The starting design is a helical minibinder of 63 residues, set against the YubB ferredoxin-like domain-containing protein from Bastillevirinae.

Target sequence: MGNYTGLRMKVYVKPEYRDLIKKVHEYDMEDWEDFVPEYPFLAAFAHKDRNTFIPHGSICYMPESWASWDDDTHVKTIHNGFEHSFNEKTGYWTFTCSLKNYEGEIGIFLESVASQIVQPLMPQYIEVLYEEWTSGKLYEIDTNGEIGIVGYKDYEEDF

Starting binder: MEELNFNEQQTIVEAAVEARADGYDSDEVRRRGREALAGSDNKEGVERVAERAVEELEEIDAQ

Structure prediction before any mutation:
Amino acid sequence: MGNYTGLRMKVYVKPEYRDLIKKVHEYDMEDWEDFVPEYPFLAAFAHKDRNTFIPHGSICYMPESWASWDDDTHVKTIHNGFEHSFNEKTGYWTFTCSLKNYEGEIGIFLESVASQIVQPLMPQYIEVLYEEWTSGKLYEIDTNGEIGIVGYKDYEEDF
Amino acid sequence: MEELNFNEQQTIVEAAVEARADGYDSDEVRRRGREALAGSDNKEGVERVAERAVEELEEIDAQ
């Protein structure tokens, strides 16, 4: 069986990268590679075939993710607190996604993209969960732009 | 007891960031951050996070 790895985030995007994240949020059909000319640091991640699954991949492989369907509006609502949103006023970017992480796409995204765009001293939540694990790994980006594991999330406890 | 969890910290900081975006000064930004979690028993933690949010916003604005 193919194995999925989930990523969910709530992070404060540095002011200079908010136009980029707005476009990524709004244009789910756009490849991250389209942005490489303006943002060269994206190149390592943008070369990956599954790059658009961050943030637009399926949510159903992350714990506590479930959805409701409104027949009247045809709107699908995701109920885990990590519904994909970008608040242009505050700069907070939130999402849940999953992908088959065959080329290490999540690690590359965290090390080359998130490390650049996240304001490190603002509250941040970054969780990675391979579907065969019983605990998610919690990451933080430090003031040097380096990603590190800071804890684990057991799904028998509150988020 | 000394540390607010992520959701609590994010609630305070987002209110502070929103107030700053609305053009309020640092005293009002701090107050609005505190008020966002006024029901918390951890008053010292709320104050600490609100103060830190103001400091970080001022550093970001200075860039």

All structures here are computed, and the effect of each mutation is inferred from those predictions rather than measured.

Binder helix 1 runs across target strands and loops. Its F6 rests against target K10, P123, Q124 and Y125, while its Q10, V13 and V17 together cover target Y92, P123, Y12 and T90. Binder E18, A21 and D22 surround target K89. From helix 3, binder E56, L57 and I60 meet the target loop carrying Q119, L121 and M122. This design is the first baseline, and all mutations are in the binder.

Round 1 is F6I+L57W. F6 occupies the pocket-like patch around target P123 and Y125, and L57 touches target M122. QC on mut F6I+L57W, predicted affinity flag: DOWN, sharply. The variant cannot be placed reliably. Losing the flat ring or crowding the loop with tryptophan could each be responsible.

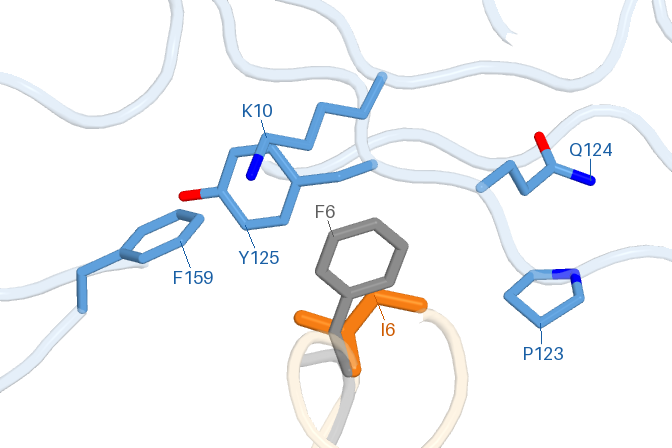
F6I laid onto the earlier pose, with the old side chain gray, the new one orange, and target residues including K10, P123 and Y125 blue. These views use one predicted model apiece and draw its polar contacts as dashes; a bond that most other predictions lack is treated as absent in the text.

Round 2 tries N7L+V17W. N7 has no lasting target contact, while V17 lies against target Y12 and T90. The likely effect is that modelled binding gets much weaker. No dependable pose emerges, perhaps because tryptophan is too large for the valine's space.

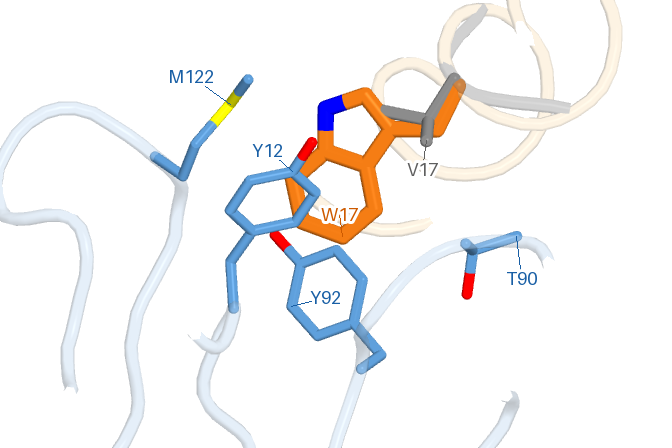
V17W laid onto the earlier pose, beside target Y12, T90, Y92 and M122.

Round 3, F6Y+R52I, adds a hydroxyl to the ring facing target P123 and Y125 and replaces a helix 3 arginine with no regular partner. Note re F6Y+R52I: greatly weakens predicted affinity. Placement is uncertain. Burying a hydroxyl may be costly, though R52I could also disturb the binder itself.

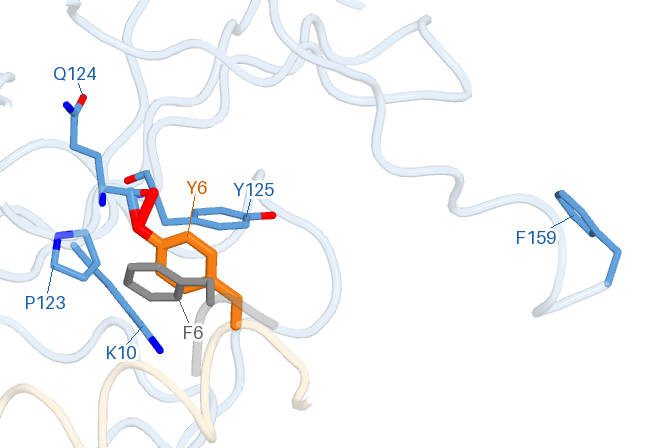
F6Y among target K10, P123, Q124 and Y125.

Round 4 makes N7T alone, at a helix 1 position without a persistent target contact. Once N7T is adopted, the binder is predicted to bind far more tightly, and this becomes the baseline. T7 has no steady partner either, but binder E14 gains a hydrogen bond to target T90. The benefit seems indirect, possibly a shift in how the helix sits.

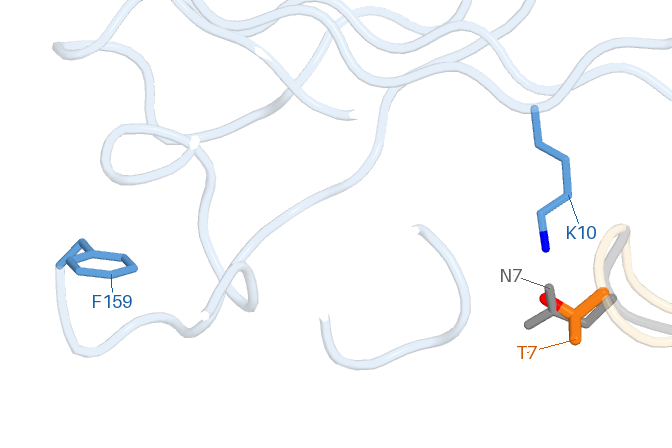
N7T with target K10 and F159.

Round 5 is V17I+I60L. V17 touches target Y12 and T90, and I60 currently meets target Q119, L121 and M122. Flag on V17I+I60L: predicted affinity gain, so both join the baseline. I17 keeps the valine's partners and adds target Y92, while L60 gives up target M122. Isoleucine's extra carbon plausibly fills space between the tyrosines, but this round cannot divide the credit.

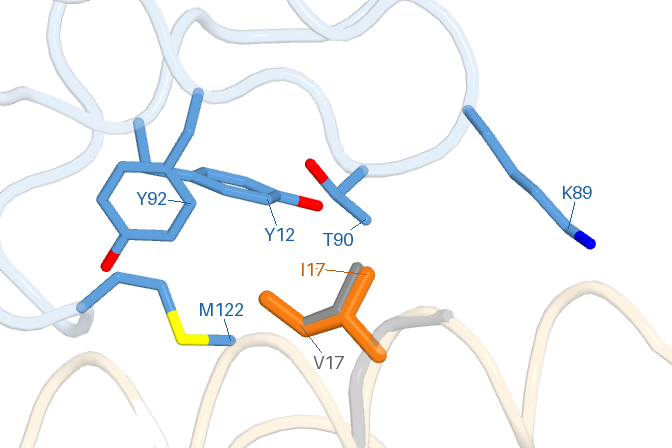
V17I beside target Y12, T90 and Y92.

Round 6, F6L+E18L, replaces the ring near target Y125 and a glutamate salt-bridged to target K89. QC on mut F6L+E18L, computed affinity flag: DOWN, by a wide margin. The binder finds no convincing position. Leucine offers neither an aromatic face nor a charge, and either loss may matter.

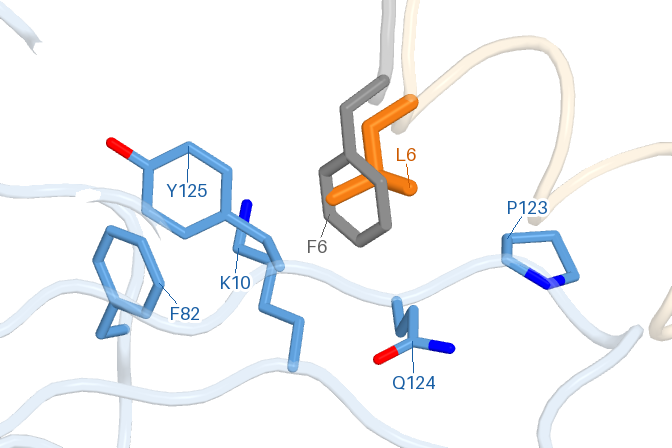
F6L among target K10, P123, Q124 and Y125.

Round 7 tests E56G, removing a helix 3 side chain that leans on target L121. The expected effect is that binding gets much weaker. G56 only grazes target M122, and other contacts shift, with binder V13 trading target P123 for Y92. Glycine probably removes support for the loop and may also loosen the helix.

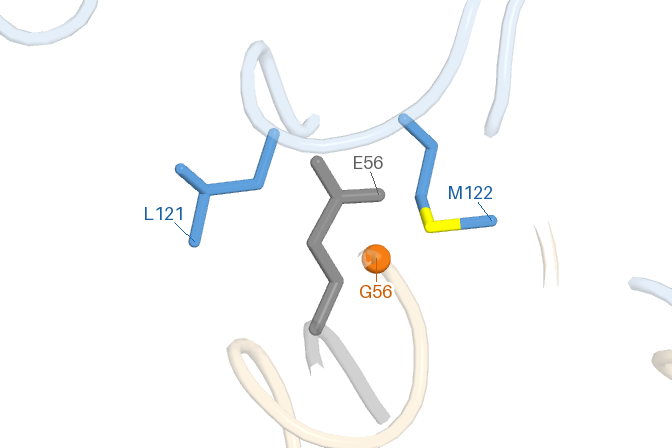
E56G opposite target L121 and M122.

Round 8 brings E14S+L60K. E14 hydrogen-bonds to target N87 and T90 and lies along Y92, and L60 touches target Q119 and L121. Note re E14S+L60K: severely weakens modelled affinity. The pose is unresolved. Serine may be too short for those bonds, and lysine puts charge beside a nonpolar leucine.

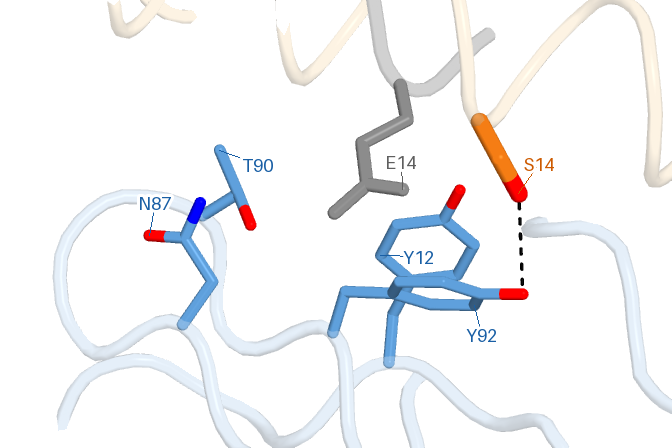
E14S near target N87, T90 and Y92.

Round 9 is V13I+L60K, changing the valine on target P123 and the leucine on target Q119 and L121. With this pair in place, the binder is predicted to bind far more loosely. Its contacts cannot be trusted. Two such losses cast suspicion on L60K, although neither isolates it.

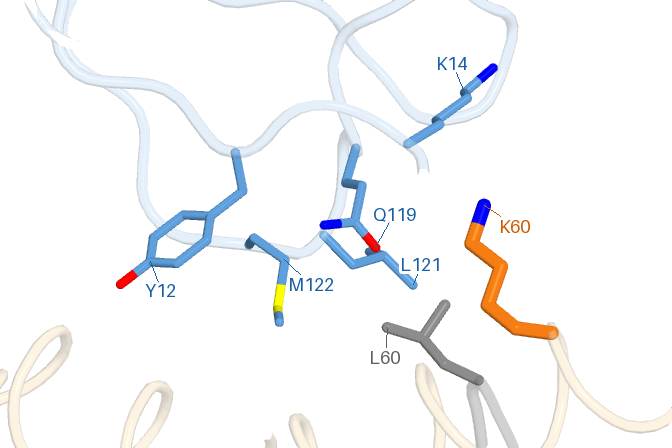
L60K near target Q119, L121 and M122.

Round 10, E14D+I17V, trims one carbon each from the glutamate bonded to target N87 and T90 and the isoleucine on target Y12, T90 and Y92. Flag on E14D+I17V: large predicted affinity loss. No clear binding arrangement remains. Since charge is unchanged, reach probably matters at one or both positions.

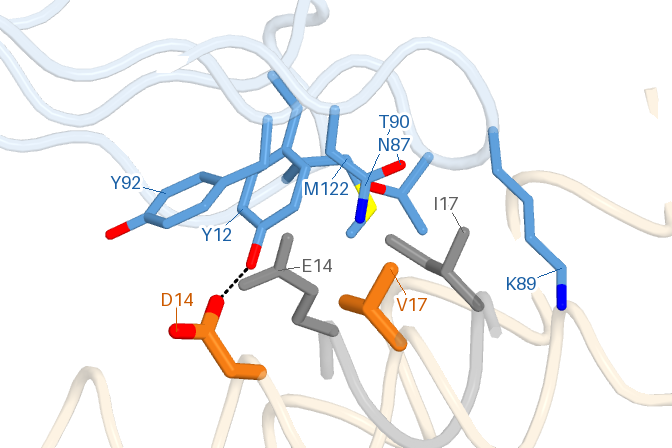
E14D+I17V facing target Y12, N87, T90 and Y92.

Round 11 tries E14H+L57H, at the residues that meet target N87, T90 and Y92, and target M122, respectively. QC on mut E14H+L57H, predicted affinity flag: DOWN, steeply. The model cannot settle on a pose. A rigid, polar histidine ring may substitute poorly for either flexible glutamate or oily leucine.

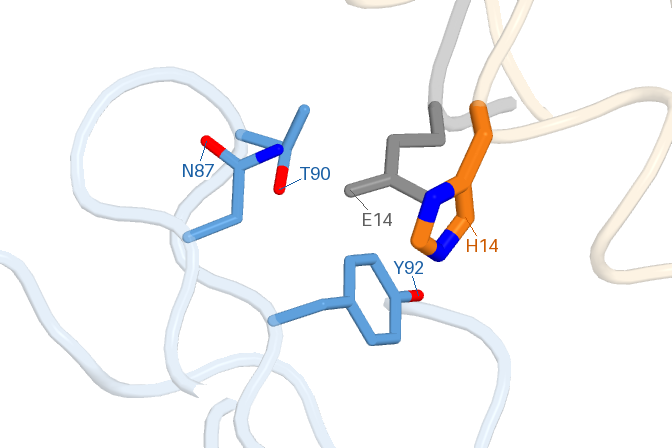
E14H beside target N87, T90 and Y92.

Round 12 is Q10M+E18Q. Binder Q10 touches target K10 and Y92, and E18 pairs with target K89. The likely effect is that computed binding gets far weaker. M10 contacts target Y92 and P123, Q18 merely brushes target K89, and binder E14 loses both hydrogen bonds. The missing salt bridge or the altered packing may pull helix 1 out of position.

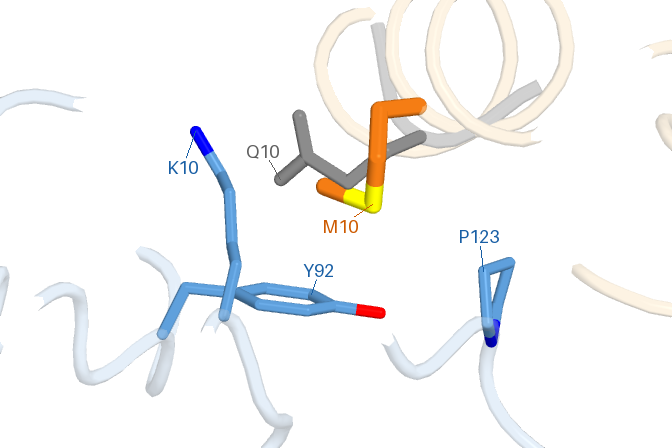
Q10M with target K10, Y92 and P123.

Round 13, I17V+R31A, shortens the isoleucine on target Y12, T90 and Y92 and changes a helix 2 arginine with no stable target contact. Note re I17V+R31A: strongly weakens predicted affinity. V17 no longer reaches target Y92. This mirrors round 5 and supports isoleucine here, though R31A may contribute.

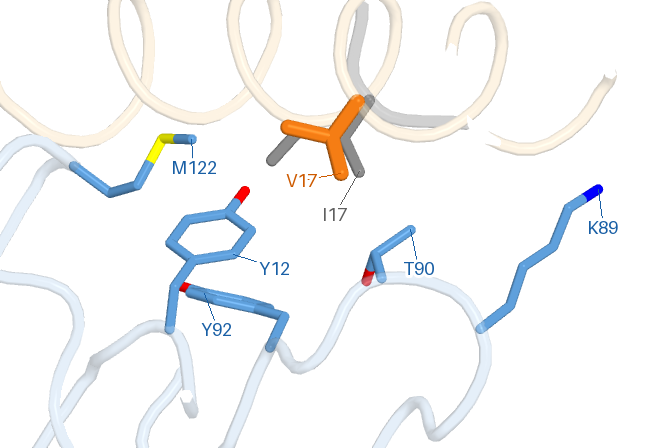
I17V beside target Y12, T90 and Y92.

Round 14 makes L57E alone, at the leucine resting on target M122. With L57E in place, the binder is expected to bind much more loosely. E57 holds no target contact, and binder L60 loses target L121. A carboxylate appears to be a poor partner for the nonpolar methionine.

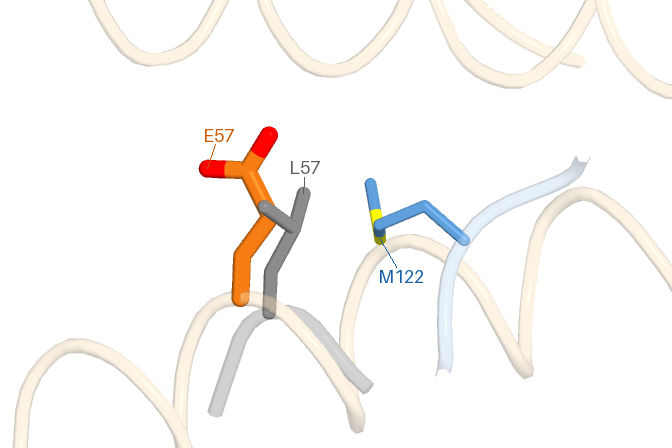
L57E opposite target M122.

Round 15 is V13T+E59I. V13 sits on target P123, and E59 just skims target L121. Flag on V13T+E59I: predicted affinity gain, and both enter the baseline. The new residues keep the same partners, while binder I17 now also reaches target M122. Threonine preserves valine's branched shape, but the contacts do not reveal which mutation helps.

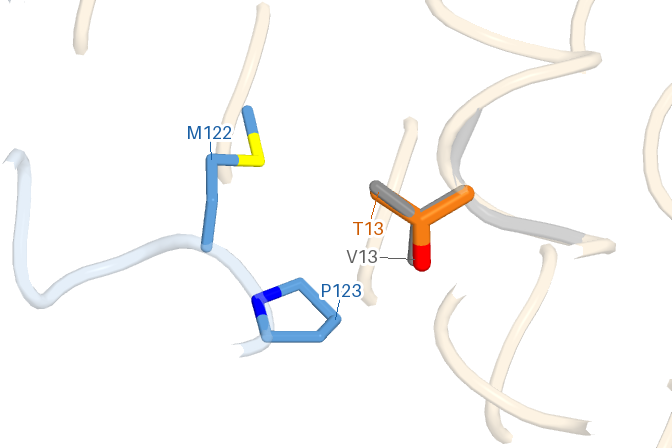
V13T near target M122 and P123, with the old binder laid onto the new pose.

Round 16 tries Q10V+E14A. Binder Q10 meets target K10 and Y92, and E14 bonds to target N87 and T90. The expected effect is that binding gets much weaker. V10 retains both partners, but A14 only touches target T90. Binder I17 loses target Y92, and binder E18 loses its salt bridge. The missing hydrogen bonds are a plausible cause, though not an isolated one.

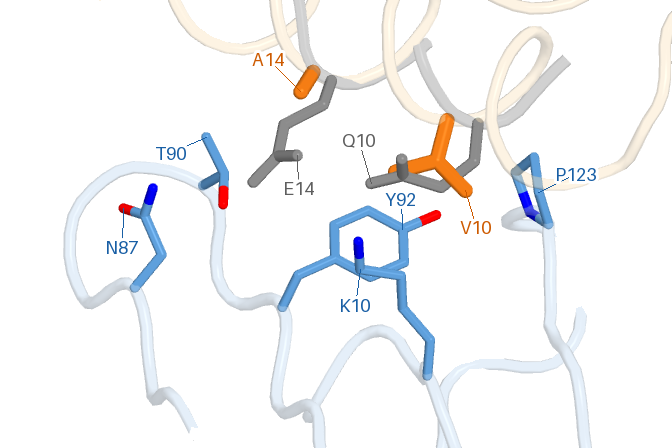
Q10V+E14A with target K10, N87, T90 and Y92.

Round 17, F6E+Q9M, changes the ring against target K10, P123, Q124 and Y125, plus a glutamine that scarcely reaches target P123. Note re F6E+Q9M: greatly weakens computed affinity. There is no reliable pose to inspect. Glutamate probably cannot reproduce the ring's broad packing, and the share due to Q9M is unknown.

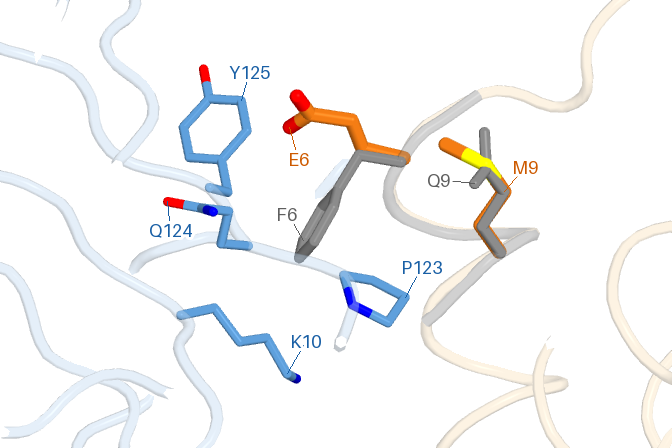
F6E+Q9M laid onto the earlier pose, by target K10, P123, Q124 and Y125.

Round 18 is F6K+E56L, replacing that same ring and the glutamate now lying on target L121 and M122. With this pair in place, the binder is predicted to bind more loosely, a clear but smaller loss. K6 leaves the ring's patch for a salt bridge with target E140, and L56 keeps both partners. Binder Q10 gains hydrogen bonds to the target backbone at K10 and P123, but binder L57 and L60 lose target M122 and L121, respectively. The new polar contacts apparently do not repay the lost packing.

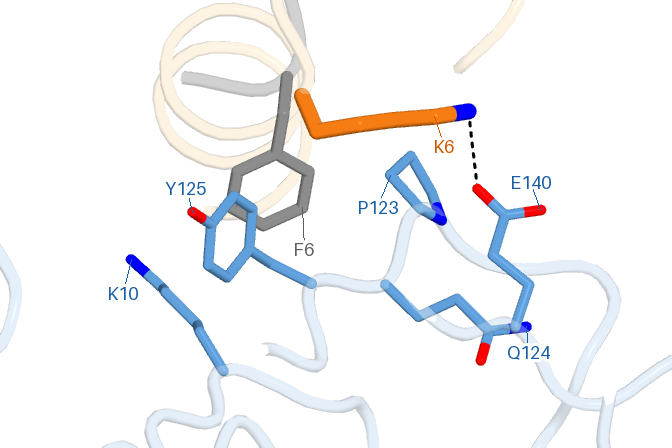
F6K with target K10, P123, Y125 and E140.

The best design is the round 15 baseline, N7T+V13T+V17I+E59I+I60L. It has a confidently modelled interface and is predicted to bind far better than the start.

Final binder: MEELNFTEQQTITEAAIEARADGYDSDEVRRRGREALAGSDNKEGVERVAERAVEELEILDAQ

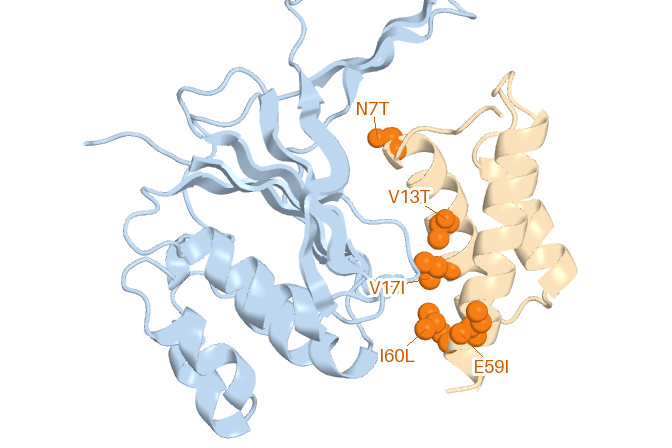
The final complex, with the target pale blue, the binder pale orange, and side chains that differ from the start as orange spheres.

For this target, the predictions favor a binder whose helix 1 combines close packing with well-placed acids. They favor phenylalanine at position 6 for target K10, P123, Q124 and Y125, and isoleucine at 17 to span target Y12, T90, Y92 and M122. Position 14 suits a full-length glutamate bonded to target N87 and T90, and acids at 18 and 22 pair with target K89. Glutamine at 10 and a small branched residue at 13 cover target Y92 and P123. Threonine at 7 gives the only gain traced to a single mutation, despite having no steady contact.

On helix 3, the predictions favor a side chain long enough to pack at 56 and leucines at 57 and 60 against the target's Q119, L121 and M122 loop. The clearest things to avoid are glycine at 56 and glutamate at 57. Paired mutations also argue, less directly, against replacing binder F6 or E14, neutralizing 18, placing lysine at 60, and either shrinking 17 or enlarging it to tryptophan.